Fitting a helical minibinder to a bacterial transcriptional regulator

How can a small protein grip a surface that is partly oily and partly charged? Burying nonpolar groups is favorable, but a charged group that loses its water needs a polar partner in return. This problem faces a 63-residue, two-helix minibinder on its target, a transcriptional regulator from Eubacteriales (possibly just one domain of it). Every structure and binding effect described here is computed, and none is measured.

Target sequence: MLITREADYALRIMRALAGGEQRTAADICQQEQIPDQFVYKIAKKLEKAGFIKIVRGAEGGCRLAVDLRTVSVYDLMEALDTDRLVNACMQPGYRCNWQEAHIEPCGFHRRFEEIQERMDALLRSYSIDWLLYGRCL

Starting binder: MSPFLRFKMRQIKKAQRELKEAIKRYKANRGKKADEYYQQEAIFLAKNLTALIEDFNKVKALE

Structure prediction before any mutation:
Amino acid sequence: MLITREADYALRIMRALAGGEQRTAADICQQEQIPDQFVYKIAKKLEKAGFIKIVRGAEGGCRLAVDLRTVSVYDLMEALDTDRLVNACMQPGYRCNWQEAHIEPCGFHRRFEEIQERMDALLRSYSIDWLLYGRCL
Amino acid sequence: MSPFLRFKMRQIKKAQRELKEAIKRYKANRGKKADEYYQQEAIFLAKNLTALIEDFNKVKALE
């Protein structure tokens, strides 16, 4: 699944922060209907990718650290370690027993590579800003 | 370098390692069954690395 539950919650976190203000995790969860148990793990992944900044302490919270017009759906998936492969054989170093038994290159694998390349380009072409507002470019 | 650009650089470095390993697999299988499969894998991963570098440069230019 490309847009997982985790990705959906990550999008909700970024939507809650889109106005540029700092918000507590509790406020984000209340506003966006995110279960408490997921918000901190997801926020840590977003901070590691540089999408948000987490300020710790009693007066802490989260804020955007990036212009959402520059963050693609591809970047979001990478930040969450989402599996976006169209087939398991797209894993680098995958050992296909069929291909090991045949001389001719697998036509399915070749076509899946073409599909994967176009899908990745499509995912890179849509920003989080576009997801929020429908604004192109 | 911003944390976001560092994140994109990590994507590039991962893709570089994957391509290096794919080239090793091609060399280990050259002249055997399915050596074209390993060549195509390396080409595919090289295209991915190129796309990541282009994306990094786009974001860098905006920062």

Each mutant is compared with the parent sequence, meaning the best design so far. Its replacements, always in the binder, are carried forward only if it improves on that parent.

Would you expect N48Q+L62A to help the binder engage the target?

Result: No, predicted engagement seems unaffected. On the binder's second helix, Asn48 only grazes the target, while the longer Gln48 hydrogen-bonds to target Asp120. Binder position 62 stays at the edge of target Thr70. An added hydrogen bond need not pay, perhaps because water already serves both partners.

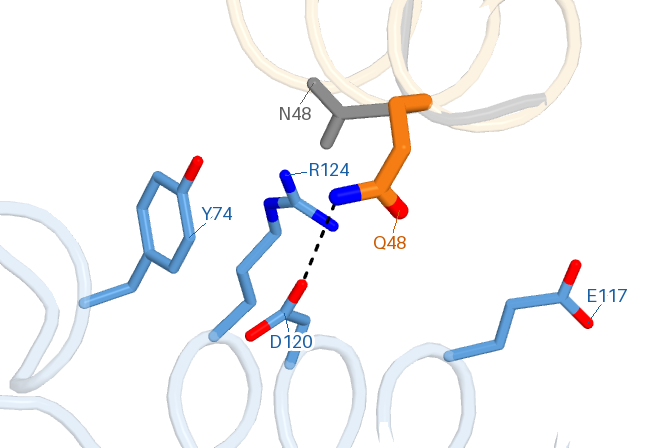
N48Q near target Tyr74, Asp120 and Arg124, with the old side chain in gray, the new one in orange and target residues in blue. Here and below, any dashes link polar atoms that lie close in one sampled model; the discussion ignores those that don't recur across predictions.

Does K8E+Q40W weaken or strengthen predicted binding?

Result: It weakens it. Lys8, on the binder's first helix, forms a salt bridge with target Asp75; glutamate puts like charges together there, a plausible cause of the loss. On the second helix, Trp40 lies against target Arg110 as glutamine did.

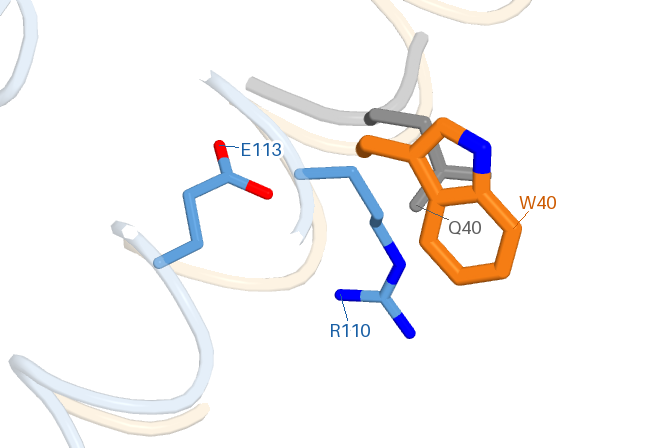
Q40W beside target Arg110 and Glu113.

Before F7W+A51G goes on an order sheet, is it expected to hurt binding?

Result: No, it is essentially neutral. Phe7, on the binder's first helix, covers target Ala49, Phe51, Asp75, Glu78 and Ala79. Tryptophan keeps all but Phe51, suggesting that another broad ring can serve. Binder position 51 hardly reaches target Arg124 in either form.

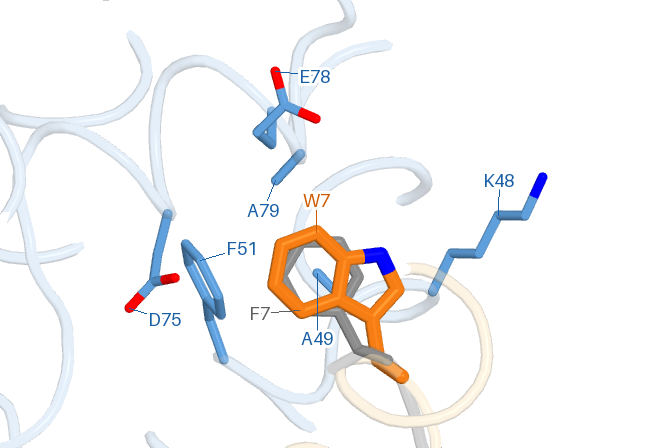
F7W among target Ala49, Phe51, Asp75, Glu78 and Ala79.

Should Q11I+L52I improve engagement?

Result: No, the prediction hardly moves. On the binder's first helix, Ile11 rests on target Glu78 as glutamine did. On the second, Ile52 only skims target Tyr74, where leucine sat more closely. Neither replacement brings a group that can pair with these polar neighbors.

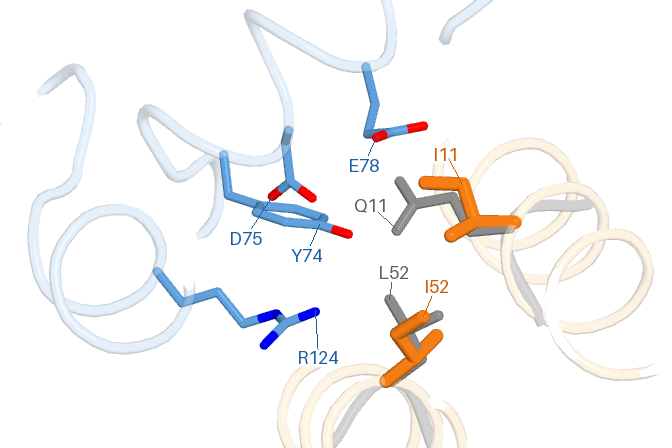
Q11I+L52I near target Tyr74, Glu78 and Arg124.

Does F7R+K47H strengthen or weaken the modelled interaction?

Result: It weakens it. Binder Arg7 gains a salt bridge to target Glu78 but leaves Phe51, Asp75 and Ala79. On the second helix, His47 reduces a salt bridge with target Glu117 to a hydrogen bond and packing. The new ion pair apparently cannot offset these losses.

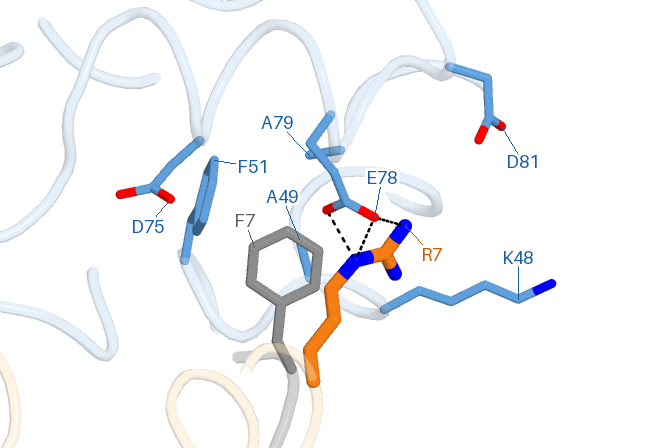
F7R near target Ala49, Phe51 and Glu78.

Is F4Y+V59N predicted to hurt binding?

Result: Yes, binding is expected to suffer. Phe4, early in the binder's first helix, nestles among target Phe51, Val66, Thr70, Val71 and Asp75. Tyrosine keeps the nonpolar neighbors and hydrogen-bonds to Asp75 and the Thr70 backbone, while binder position 59 remains peripheral. A hydroxyl may be costly in this oily patch, but the contacts alone do not explain the decline.

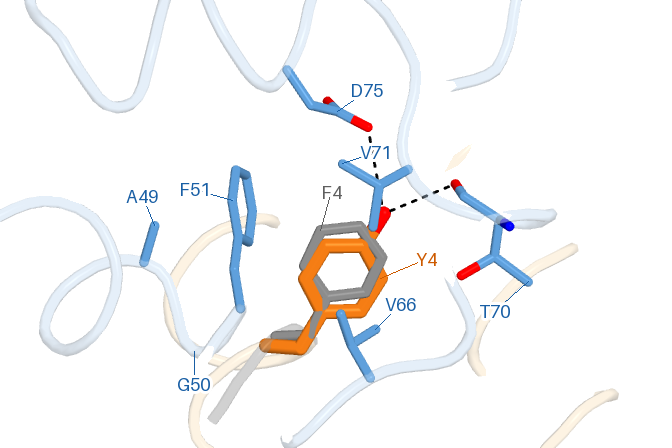
F4Y among target Phe51, Val66, Thr70, Val71 and Asp75.

Would you expect Y37W+Q40S to help?

Result: Yes, predicted binding improves, and this mutant becomes the parent sequence. On the binder's second helix, Tyr37 touches target Gln99 and His109; the larger tryptophan also reaches Cys89, Tyr94, Cys96 and Cys106. Ser40 trades glutamine's packing on target Arg110 for a hydrogen bond to Glu113. Either the broader ring or the short polar link could be responsible.

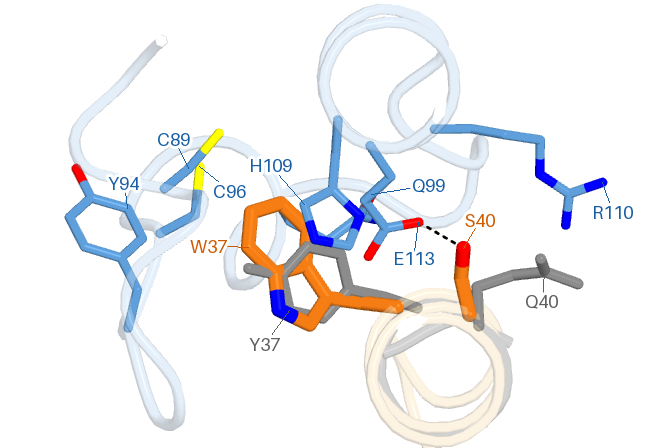
Y37W+Q40S with target Cys89, Tyr94, Cys96, His109 and Glu113.

Does K33R+E41L weaken or strengthen predicted binding?

Result: It weakens it. In the binder's loop, Arg33 makes closer contact than lysine and hydrogen-bonds to the backbone of target Ala101. On the second helix, Leu41 settles on target Pro92 but cannot keep glutamate's hydrogen bond to the Gly93 backbone. Binder Trp37 also slips off target Cys89 and Cys106, so local gains may come at a neighbor's expense.

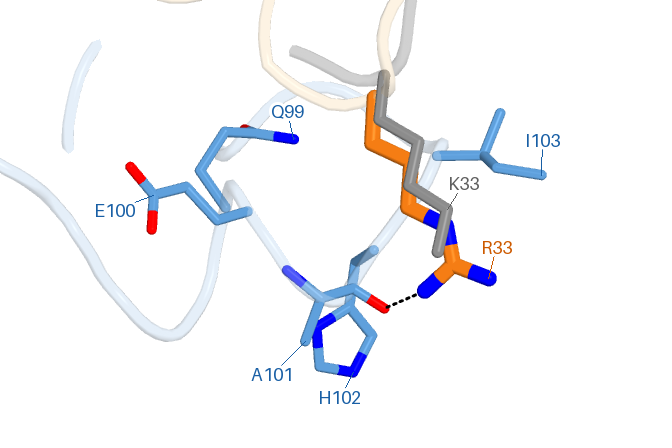
K33R beside target Glu100, Ala101 and His102.

Before ordering F4L+K33L+E41L, should we expect binding to suffer?

Result: Yes, severely. Binder Leu4 retains only target Phe51 and Val66, while Leu33 lies along the target loop from Glu100 to Ile103. Leu41 again loses the Gly93 bond. The previous mutant shares E41L, so the steeper fall may reflect an underfilled patch at position 4, though position 33 differs too.

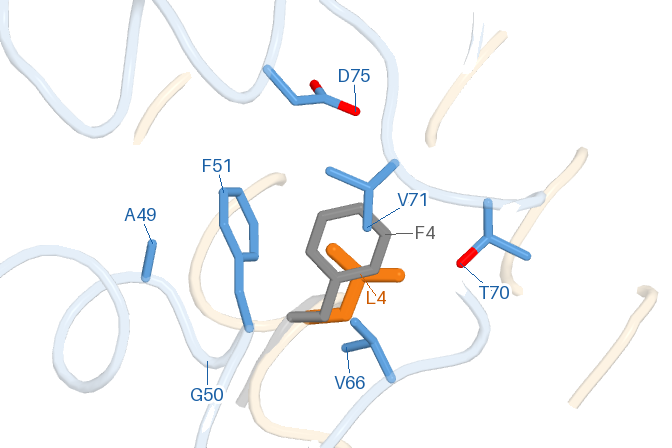
F4L among target Phe51, Val66, Thr70 and Val71.

Is F7L+E41D+L52F likely to help the binder engage?

Result: No, it should hinder engagement greatly. Binder Leu7 touches only target Ala49. The shorter Asp41 loses the Gly93 bond and sits near the like charge of target Glu113. Binder Phe52 does pack on target Tyr74, but any benefit seems swamped.

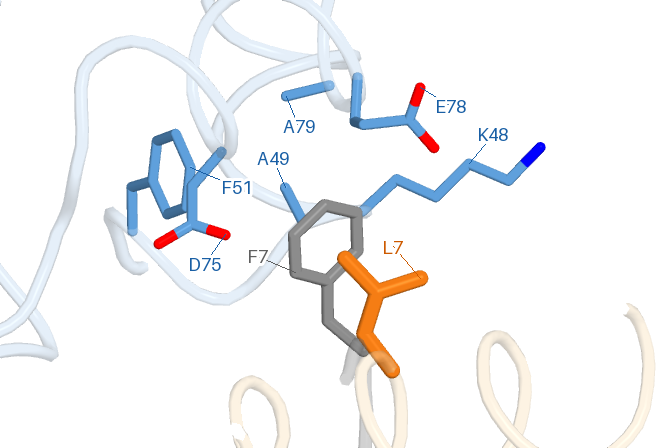
F7L near target Ala49, Phe51, Glu78 and Ala79.

Does F4E+R10E strengthen or weaken predicted binding?

Result: It weakens it sharply, and no reliable bound arrangement emerges, so the new contacts are unknown. In the parent sequence, binder Phe4 fills an oily patch beside target Asp75, and Arg10, also on the first helix, donates a hydrogen bond to the backbone of target Lys48. Glutamate is chemically ill suited to either job.

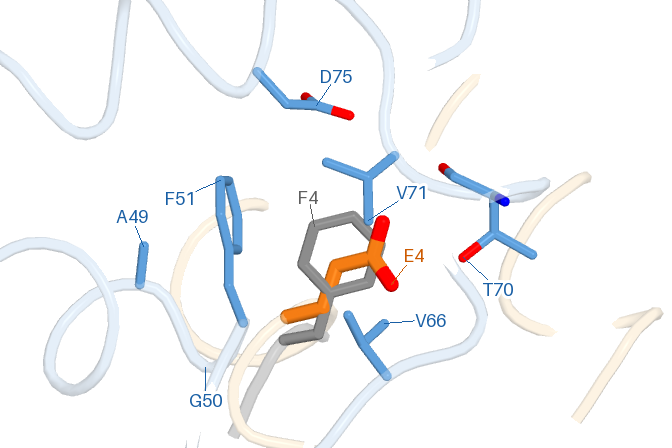
F4E laid onto the earlier design's pose, near target Phe51, Val66, Val71 and Asp75.

Would Q11E+R25L hurt binding in the model?

Result: Yes, by a large margin. Binder Glu11 places a negative charge near target Glu78, which glutamine only brushed. Farther along the first helix, Leu25 largely loses arginine's contact with target Gly93. Repulsion and shortened reach may both contribute.

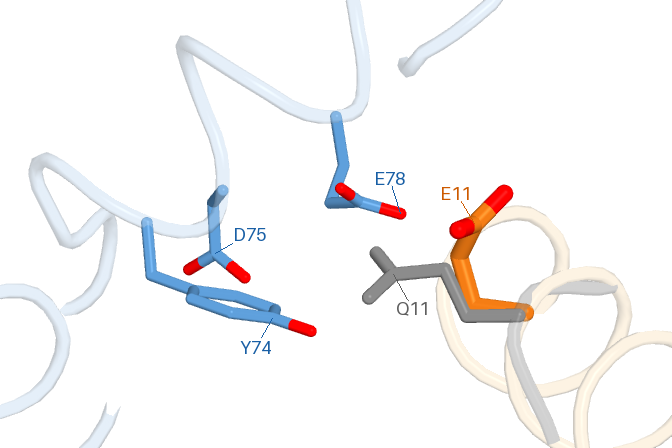
Q11E near target Tyr74, Asp75 and Glu78.

Would you expect F4L+K8A+R25T to aid engagement?

Result: No, the prediction is much poorer, and the binder cannot be placed with confidence. These replacements remove the ring near target Phe51, the charge paired with Asp75 and the long side chain reaching Gly93. The first helix plausibly loses its hold at both ends.

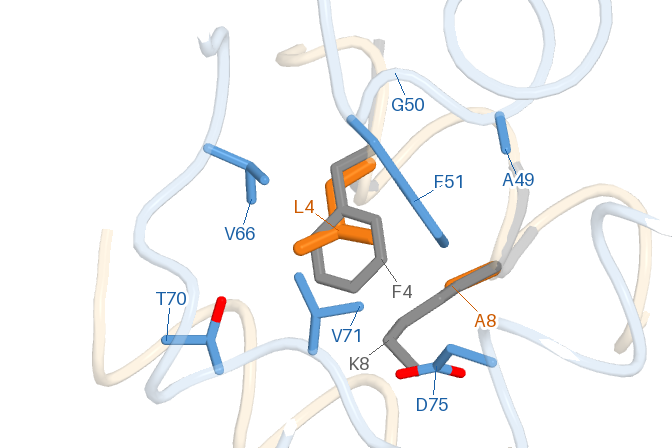
F4L+K8A laid onto the earlier design's pose, near target Phe51, Val66 and Asp75.

Does L19H+L52Y+D55S weaken or strengthen predicted binding?

Result: It strengthens it, and this mutant becomes the parent sequence. Where binder Leu52 was only in glancing contact, tyrosine packs against target Tyr74, Glu78 and Arg124 and hydrogen-bonds to Tyr74 and Glu78. Ser55, a turn along the helix, removes a negative charge near target Asp75, and binder Gln11 now hydrogen-bonds to Asp75 and Glu78. Position 19, on the first helix, has no lasting target contact either way. Better matching of this acidic patch is a reasonable explanation, though the credit cannot be divided.

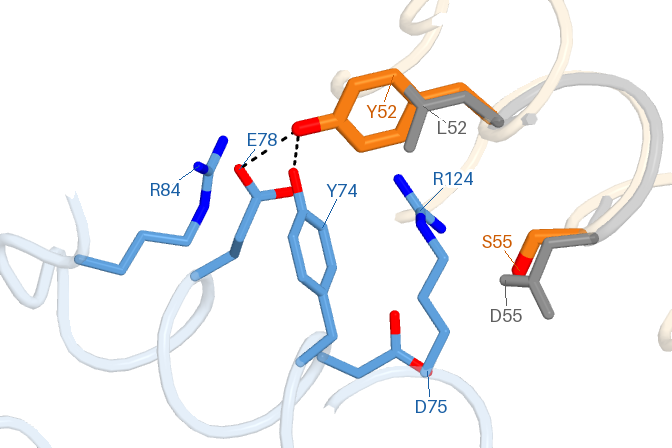
L52Y+D55S with target Tyr74, Asp75, Glu78 and Arg124.

Before F4Q+R25N+E41Y goes on order, is it predicted to hurt binding?

Result: Yes, heavily. Binder Gln4 hydrogen-bonds to target Thr70 but keeps only Val66 of the ring's nonpolar partners, and Asn25 loses touch with the target. Tyr41 exchanges the Gly93 bond for bonds to the target backbone at Met90 and Gln91, while binder Trp37 leaves Cys89 and Tyr94. New polar links seem a poor substitute for the lost packing.

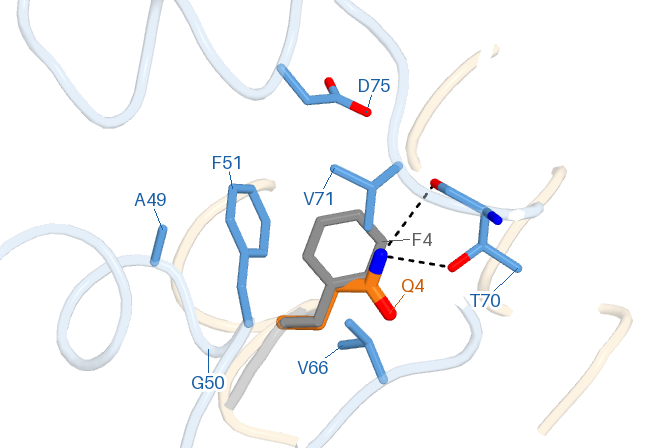
F4Q among target Phe51, Val66, Thr70 and Val71.

Should E36D+W37Y help the binder engage?

Result: No, predicted engagement is about the same. At the start of the binder's second helix, Asp36 touches target Pro105 as glutamate did. Tyr37 keeps target Cys96, Gln99 and His109 but releases Cys89, Tyr94 and Cys106. Tryptophan's extra reach thus looks dispensable here, hinting that Ser40 mattered in the earlier gain.

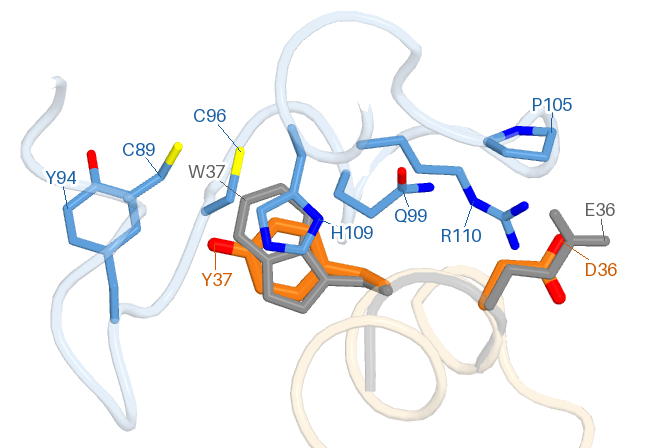
E36D+W37Y near target Cys96, Gln99, Pro105 and His109.

Does R25V+S40P+E41R strengthen or weaken the modelled interaction?

Result: It weakens it greatly. Binder Val25 falls short of target Gly93. Pro40 rests on target Arg110, loses serine's bond to Glu113 and may strain the helix. Arg41 turns from Gly93 to the target backbone at Met90 and Gln91, and binder Trp37 and Leu45 lose packing as well.

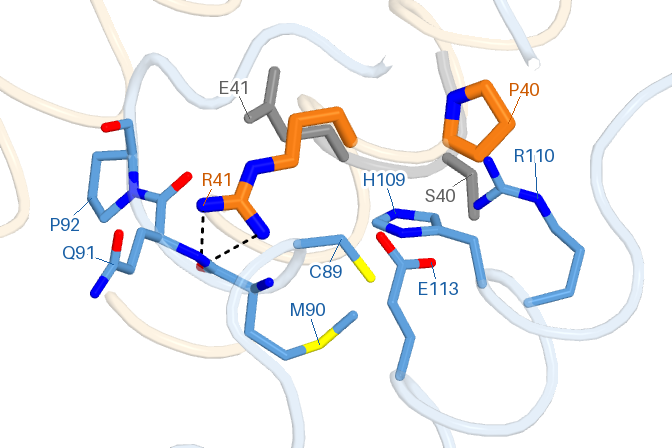
S40P+E41R near target Met90, Gln91, Arg110 and Glu113.

Is F7I+Y52K expected to hurt binding?

Result: Yes, predicted binding suffers. Binder Ile7 touches target Lys48 and Ala49 but abandons Asp75, Glu78 and Ala79. Lys52 keeps a hydrogen bond to target Tyr74 and forms a salt bridge with Glu78, yet loses the ring's packing and approaches the positive Arg84 and Arg124. A neutral side chain may better suit such mixed charges.

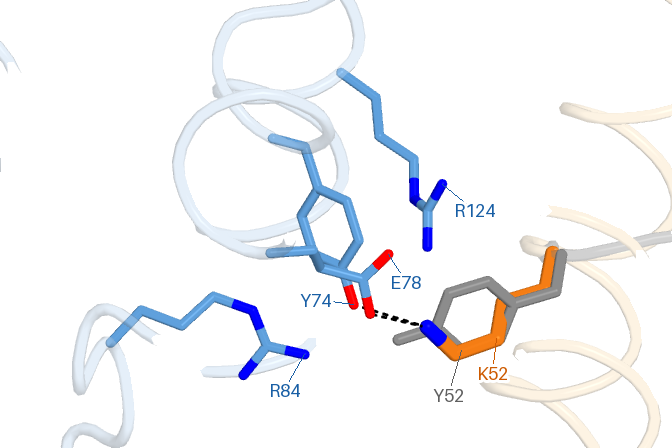
Y52K among target Tyr74, Glu78, Arg84 and Arg124.

The best design overall carries L19H+Y37W+Q40S+L52Y+D55S. It is predicted to bind far better than the starting binder, and its interface is modelled with confidence.

Final binder: MSPFLRFKMRQIKKAQREHKEAIKRYKANRGKKADEWYQSEAIFLAKNLTAYIESFNKVKALE

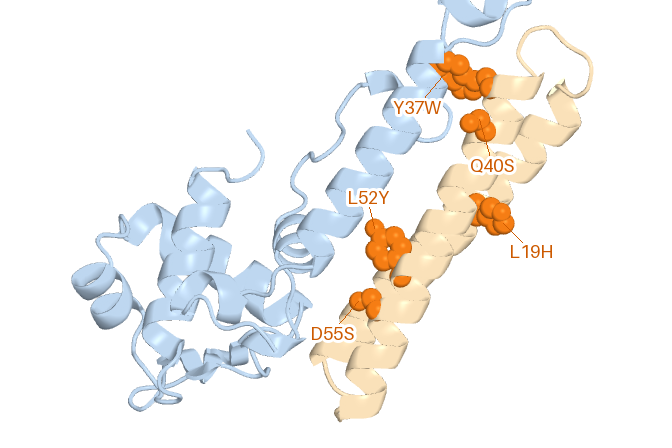
The final complex, with the target in pale blue, the binder in pale orange and side chains that differ from the start as orange spheres.

What, then, does this target want? Since every mutant combines replacements, the preferences are inferences. On the binder's first helix, the predictions favor phenylalanine at position 4, against target Phe51, Val66 and Val71, and a broad aromatic ring at 7. They favor keeping Lys8 opposite target Asp75, Arg10 at the Lys48 backbone, an uncharged residue at 11 and the long Arg25 reaching Gly93.

On the second helix, the predictions favor tryptophan or tyrosine at 37, a small hydrogen-bonding serine at 40 and glutamate at 41 for the target's Gly93 backbone. Tyrosine at 52, together with neutral serine at 55, suits the patch around target Tyr74 and Glu78. The binder's Phe44 and Leu45 also pack at the interface but are never varied, and Lys47 keeps its salt bridge with target Glu117.

The predictions disfavor acidic side chains facing target Asp75 or Glu78, nonaromatic residues at binder positions 4 and 7, shorter ones at 25, and new hydrogen bonds or salt bridges bought by giving up broad packing.